The surface that this nanobody covered on IbpA, an HSP20-family chaperone from Tenuibacillus multivorans, consisted of β-strands and their adjoining loops, where hydrophobic side chains lay among polar and charged ones. All structures and binding effects described here were computed, not measured.

Target sequence: MELINDFFQSKHHQSLMHNIDQIFQPNQKIIPIDISENRSFFIITATLAGIPKENINLELMGDQLIININHKNNPYEKRKVDLPSYVTPNGMKARHRDGILQIKFPKIKGESIEIN

Starting nanobody: QVQLQESGGGLVAAGGSLRLSCAASGNISSIYSVGWYRQAPGKERELVASIRSDGGTNYADSVKGRFTISRDNAKNTVYLAMASLKPEDTAVYYCAAIDASVRVRIPIDGEPEPYWGQGTQVTVSS

Predicted complex (target, then binder):
Amino acid sequence: MELINDFFQSKHHQSLMHNIDQIFQPNQKIIPIDISENRSFFIITATLAGIPKENINLELMGDQLIININHKNNPYEKRKVDLPSYVTPNGMKARHRDGILQIKFPKIKGESIEIN
Amino acid sequence: QVQLQESGGGLVAAGGSLRLSCAASGNISSIYSVGWYRQAPGKERELVASIRSDGGTNYADSVKGRFTISRDNAKNTVYLAMASLKPEDTAVYYCAAIDASVRVRIPIDGEPEPYWGQGTQVTVSS
């Protein structure tokens, strides 16, 4: 019973449909993104085969990560990824290897301690 | 523009304590997150602790239970209380702030470009 339930309720199923937004923008490509987590990190993975790192622009604006590709042969639409409230941009890192872009955000604890 | 001024560094014996301060000034109303980083000689700069505007905190495993990040909104200051200091905590400590109202570039194979303070030296003698 649990195996079937886990199979149909994958936490990453939002990438299953290849982003419904693509239906509304037929002449532009959606950057394919997979989202995963471990105990310490929220992880965004994009497969950008054939795209050199110098053509990938990453920006953070508040709680949004913005991925843009400046490559004349690849008409990818700018991709905005909403970050969950439990991550911090401090200590985030981006890495590109073999056409894989991986972006890690440290997770935060829900408490703070003031010392005066 | 945001300016950050660190203070509170110095020389301390192993097992001792220090409290670092990061005072923020300028257009600070949209500061989203403040982090403390450190860089020892020959090592990469690493995040030590961070605090978000909503109070959420994060700590590196090497400092959990010994360091505490906190803030005083009335003074626009973020603190790093360091206890049980070890020689391996010796480094230049930097505070860094991320502003929610501006785009922050993230270099590939790198870290975002926040507003940086000038750094304060912490030296822990054995």

Numbering ran sequentially along each chain, without an antibody scheme. At the start, the binder's CDR3 paired backbone to backbone with target L58, L60 and A94. CDR1, CDR2 and framework residues gathered around the target's S85–G91 loop, and CDR2 also reached target K107–K109.

Round 1 tried R103→P in CDR3, where the arginine had packed against target E59 and M61, forming a salt bridge with E59 but lying near the positive K78. The variant was predicted to bind more tightly and became the working design. Proline kept the packing, while both the salt bridge and the like-charge approach disappeared. It may have helped by stiffening the backbone beside binder V104, which paired with target L60.

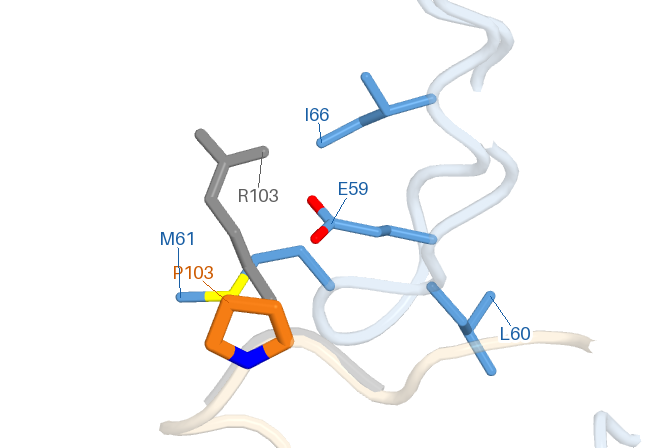
R103→P beside target E59, L60 and M61, with the old side chain in gray, the new one in orange and target residues in blue. Only one of the repeated predictions is pictured each time, with dashes for its possible hydrogen bonds; the discussion ignores those that don't recur across predictions.

In round 2 the replacement was D109→L, at a CDR3 aspartate that formed a salt bridge with target K53, lay against R95 and paired with the backbone of A94. Predicted binding was far weaker. Leucine retained the A94 and R95 contacts but could not form the salt bridge, suggesting that this basic patch needed a negative partner.

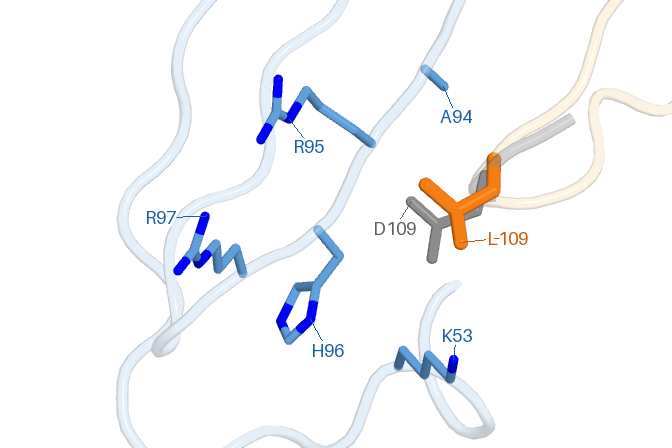
D109→L with target K53, A94 and R95.

Round 3 made E111→D, shortening a CDR3 side chain that was salt-bridged to target K93. This design underperformed in silico. Aspartate still formed the bridge, so the contacts did not explain the loss, although the shorter reach may have been less comfortable.

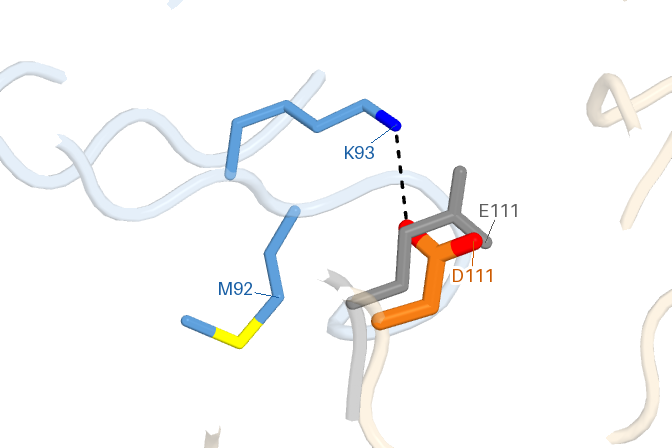
E111→D next to target M92 and K93.

Round 4 combined S101→V + P103→W + P112→E in CDR3. The serine had only grazed target M61, P103 had rested on target E59 and M61, and P112 on target M92. The combination was expected to be a much weaker binder. No reliable bound arrangement emerged, leaving no new contacts to interpret. Losing both prolines may have loosened the loop, but no single replacement could be blamed.

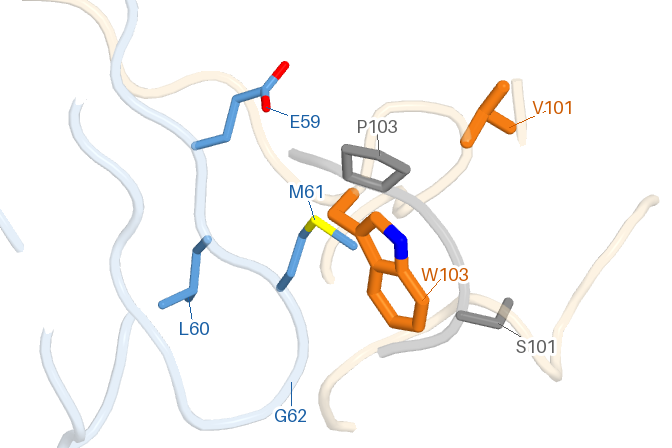
P103→W + S101→V with target E59, L60, M61 and G62.

Round 5 reversed a charge with E111→K, again at the glutamate paired with target K93. The model predicted weaker binding than for the working design. Lysine made no salt bridge and merely brushed target M92, and binder L47 lost contact with target G91. Taken with the aspartate result, this suggested that both the charge and the length of glutamate suited the position.

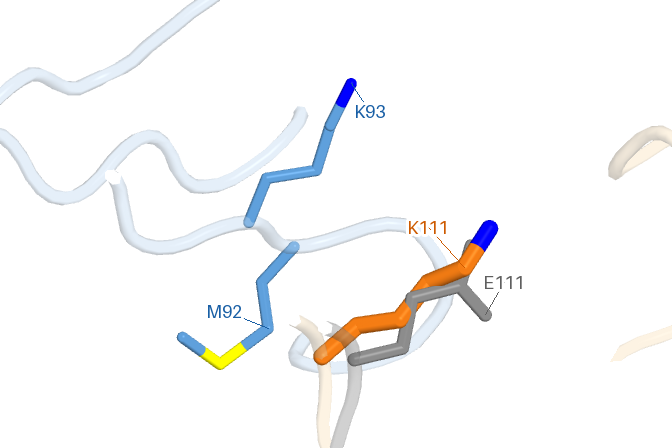
E111→K beside target M92 and K93.

Round 6 introduced P103→D at the proline lying against target E59 and M61. The variant underperformed by a wide margin in silico. Aspartate still touched M61 but placed a negative charge near E59. Repulsion, added to the loss of proline's rigidity, could explain why it fared so poorly where arginine had been tolerated.

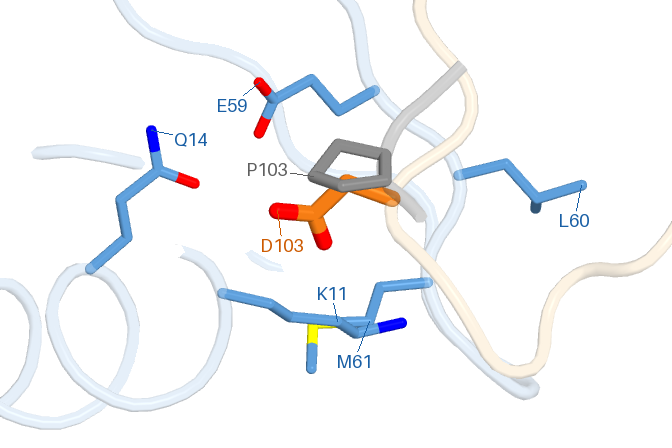
P103→D facing target E59, L60 and M61.

In round 7, G55→Y added a ring at a CDR2 position with no consistent target contact. The result was expected to be a weaker binder. Tyrosine found no partner either, and contacts elsewhere shifted both ways: backbone hydrogen bonds to target A94 and H96 appeared, while packing on target G91 and R95 was lost. The cause was unclear, though the CDR2 turn may have needed glycine's flexibility.

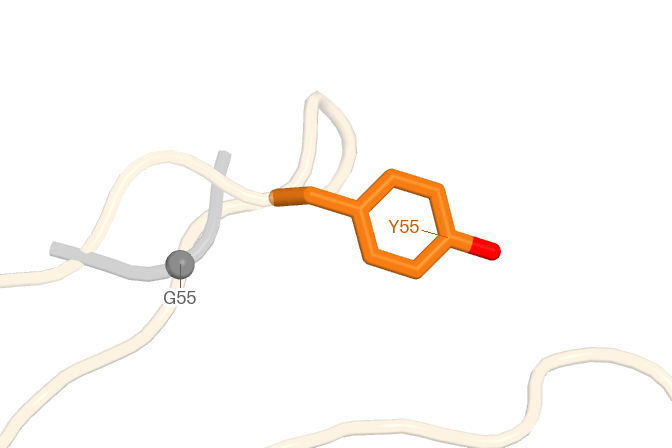
G55→Y, with no target residue near enough to be drawn.

Round 8 tested P114→Q toward the end of CDR3, where proline had made no lasting contact with the target. This variant outperformed the working design in silico and took its place. Glutamine touched target N90 only lightly, while binder R52 and N58 lost packing on target S85 and T88, respectively. These changes offered little explanation, but freeing the backbone may have let the base of the loop settle.

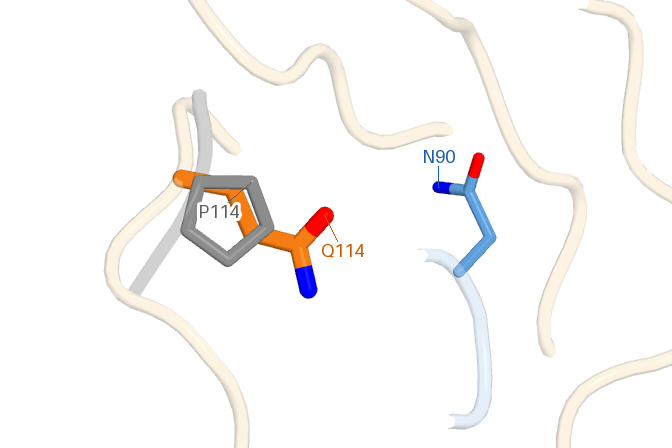
P114→Q near target N90.

Round 9 changed a CDR3 stretch with D99→L + A100→R + S101→T, none of whose old residues steadily touched the target at that stage. The design was predicted to bind more tightly, and all three replacements were carried forward. L99 stayed clear of the target, R100 grazed target M61 and G62, T101 grazed M61, and binder I98 gained packing on target N90. A better-seated loop or a more positive charge near target E59 and D63 might have helped, but the individual contributions could not be separated.

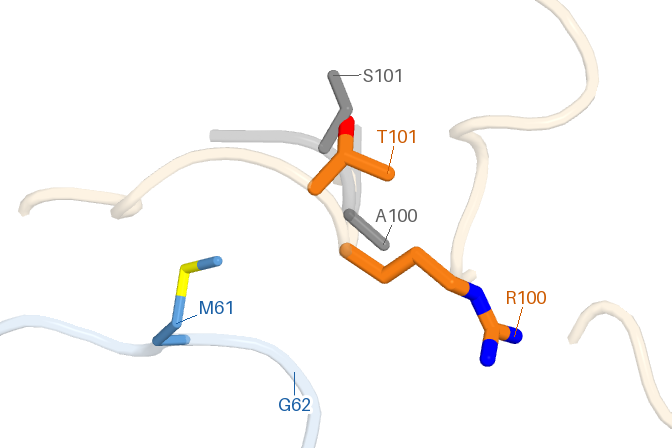
A100→R + S101→T alongside target M61 and G62.

Round 10 made D54→R at a CDR2 aspartate with no regular target partner. Predicted binding was essentially unchanged, and the working design kept its aspartate. Arginine just reached target E111, while binder I98 lost its contact with target N90. The position was probably too peripheral for its charge to matter much.

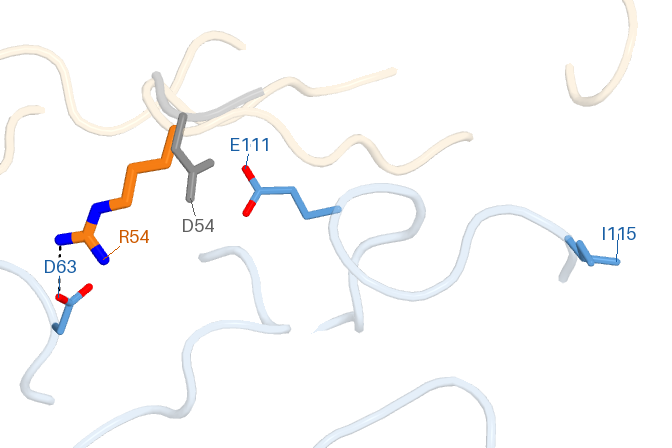
D54→R with target D63, E111 and I115.

In round 11, G56→D replaced a CDR2 glycine that lightly touched target I108. The variant was predicted to bind more weakly. Aspartate packed against that isoleucine, but neighboring binder residues T57 and N58 lost their hydrogen bonds to the backbone of target K109 and K107. The added side chain probably pushed CDR2 out of alignment with this segment.

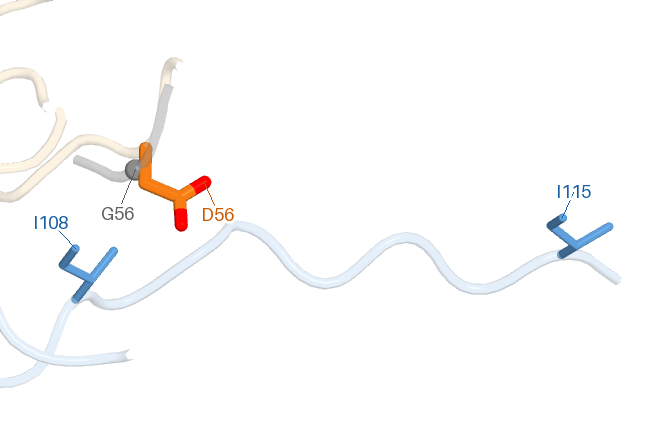
G56→D beside target I108 and I115.

Round 12 tried P112→Y at the CDR3 proline resting on target M92. In silico, it underperformed the working design. Tyrosine packed on target G91 and M92 and hydrogen-bonded to the G91 backbone. However, binder I106 lost contact with target L60, and binder I108 with target L58, so the larger ring may have gained local contacts by displacing the loop's hydrophobic anchors.

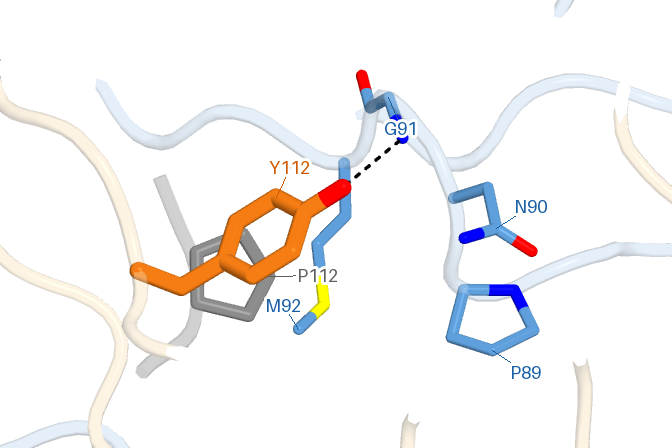
P112→Y against target P89, N90, G91 and M92.

Round 13 brought together I28→V + R52→K + T101→S. In CDR1, I28 had no steady target contact, and in CDR3, T101 only skimmed target M61. R52 in CDR2 hydrogen-bonded to the backbone of target S85 and V87 and packed on target T88 and I108. The variant performed about equally in silico and was not adopted. Each new residue behaved like its predecessor, suggesting that lysine could serve as the long, positive hydrogen-bond donor at 52, at least in this combination.

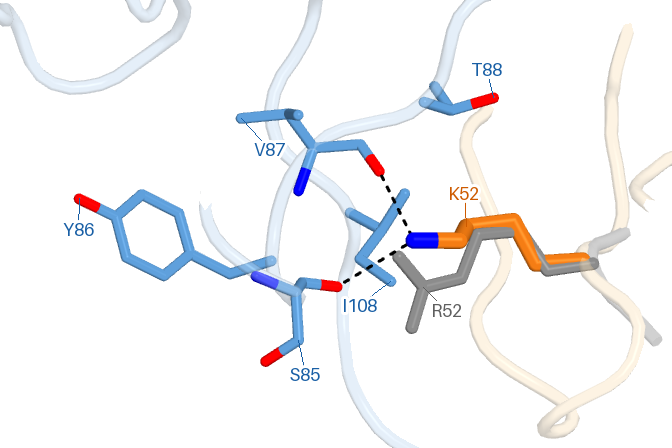
R52→K with target S85, V87, T88 and I108.

Round 14 applied Y32→F + S33→T + I106→L. In CDR1, Y32 had packed on target P89 and S33 had hydrogen-bonded to target N90. In CDR3, I106 had paired with the backbone of target L58 and nestled among L58, L60 and M92. A far weaker binder was expected from this set. F32 and T33 kept the old contacts, with F32 also reaching target G62 and D63, and T33 target P89. L106 kept the backbone pairing but left target L60 for K93 and A94. Leucine's different branching may have fitted the hydrophobic patch poorly, though the CDR1 replacements could equally have contributed.

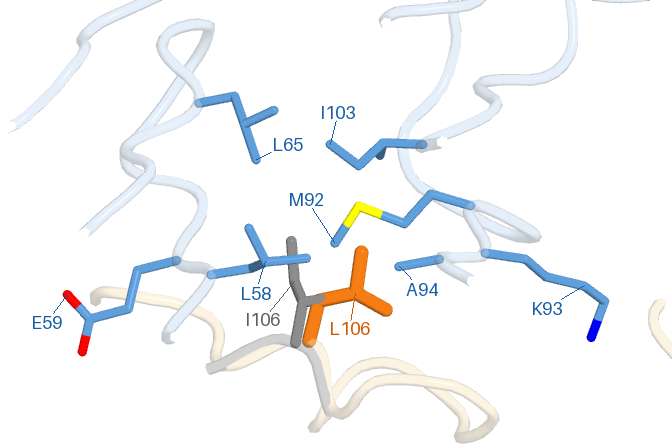
I106→L among target L58, M92, K93 and A94.

Round 15 made S50→Q at a CDR2 serine tucked against target N90. This design was predicted to bind much more weakly. Glutamine still touched N90 and added packing and a hydrogen bond with target T88, while binder Q114 gained a hydrogen bond to target N90. The contacts did not account for the drop, although a longer side chain may have crowded a space suited to serine.

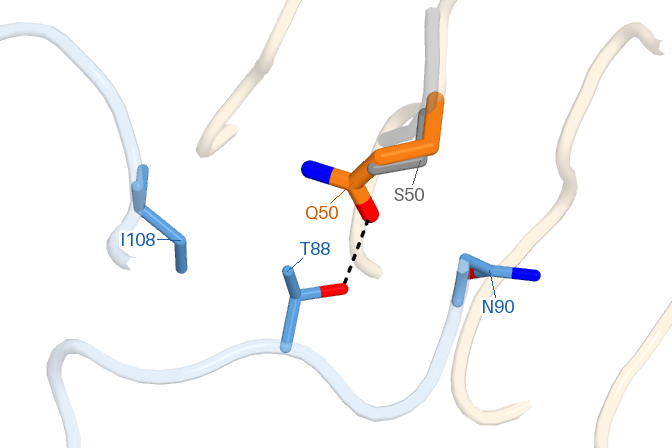
S50→Q next to target T88, N90 and I108.

The best design overall was the working design from round 9, carrying D99→L + A100→R + S101→T + R103→P + P114→Q, all in CDR3. It had a confidently modelled interface and was predicted to bind far more tightly than the starting nanobody.

Final nanobody: QVQLQESGGGLVAAGGSLRLSCAASGNISSIYSVGWYRQAPGKERELVASIRSDGGTNYADSVKGRFTISRDNAKNTVYLAMASLKPEDTAVYYCAAILRTVPVRIPIDGEPEQYWGQGTQVTVSS

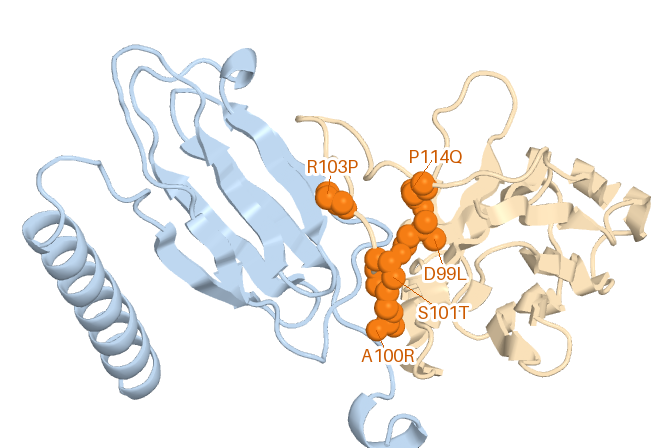
The whole final complex, with the target in pale blue, the binder in pale orange and side chains that differ from the start as orange spheres.

For this target, the predictions favored a CDR3 that paired with the exposed strands through binder V104, I106 and D109, and laid the hydrophobic I106 and I108 over the patch around target L58. They favored proline at binder 103 against target M61 and at 112 against target M92, an acid at binder 109 for target K53, and glutamate at binder 111 near target K93, although that salt bridge was not evident in the final model. Glutamine at binder 114 and the L99, R100 and T101 set were also preferred, despite little direct contact.

Around target P89 and N90, the preferred binders kept aromatic Y32 for packing, S33 and Y37 for hydrogen bonds, and a small serine at 50. A long basic residue at binder 52 served the backbone of target S85 and V87, while glycines at binder 55 and 56 appeared to help T57 and N58 meet the target backbone or preserve the CDR2 turn. The predictions argued against an acid facing target E59, against removing the acids that faced the target's lysines, and against extra bulk at binder 50, 55, 56 or 112, even where it created new contacts.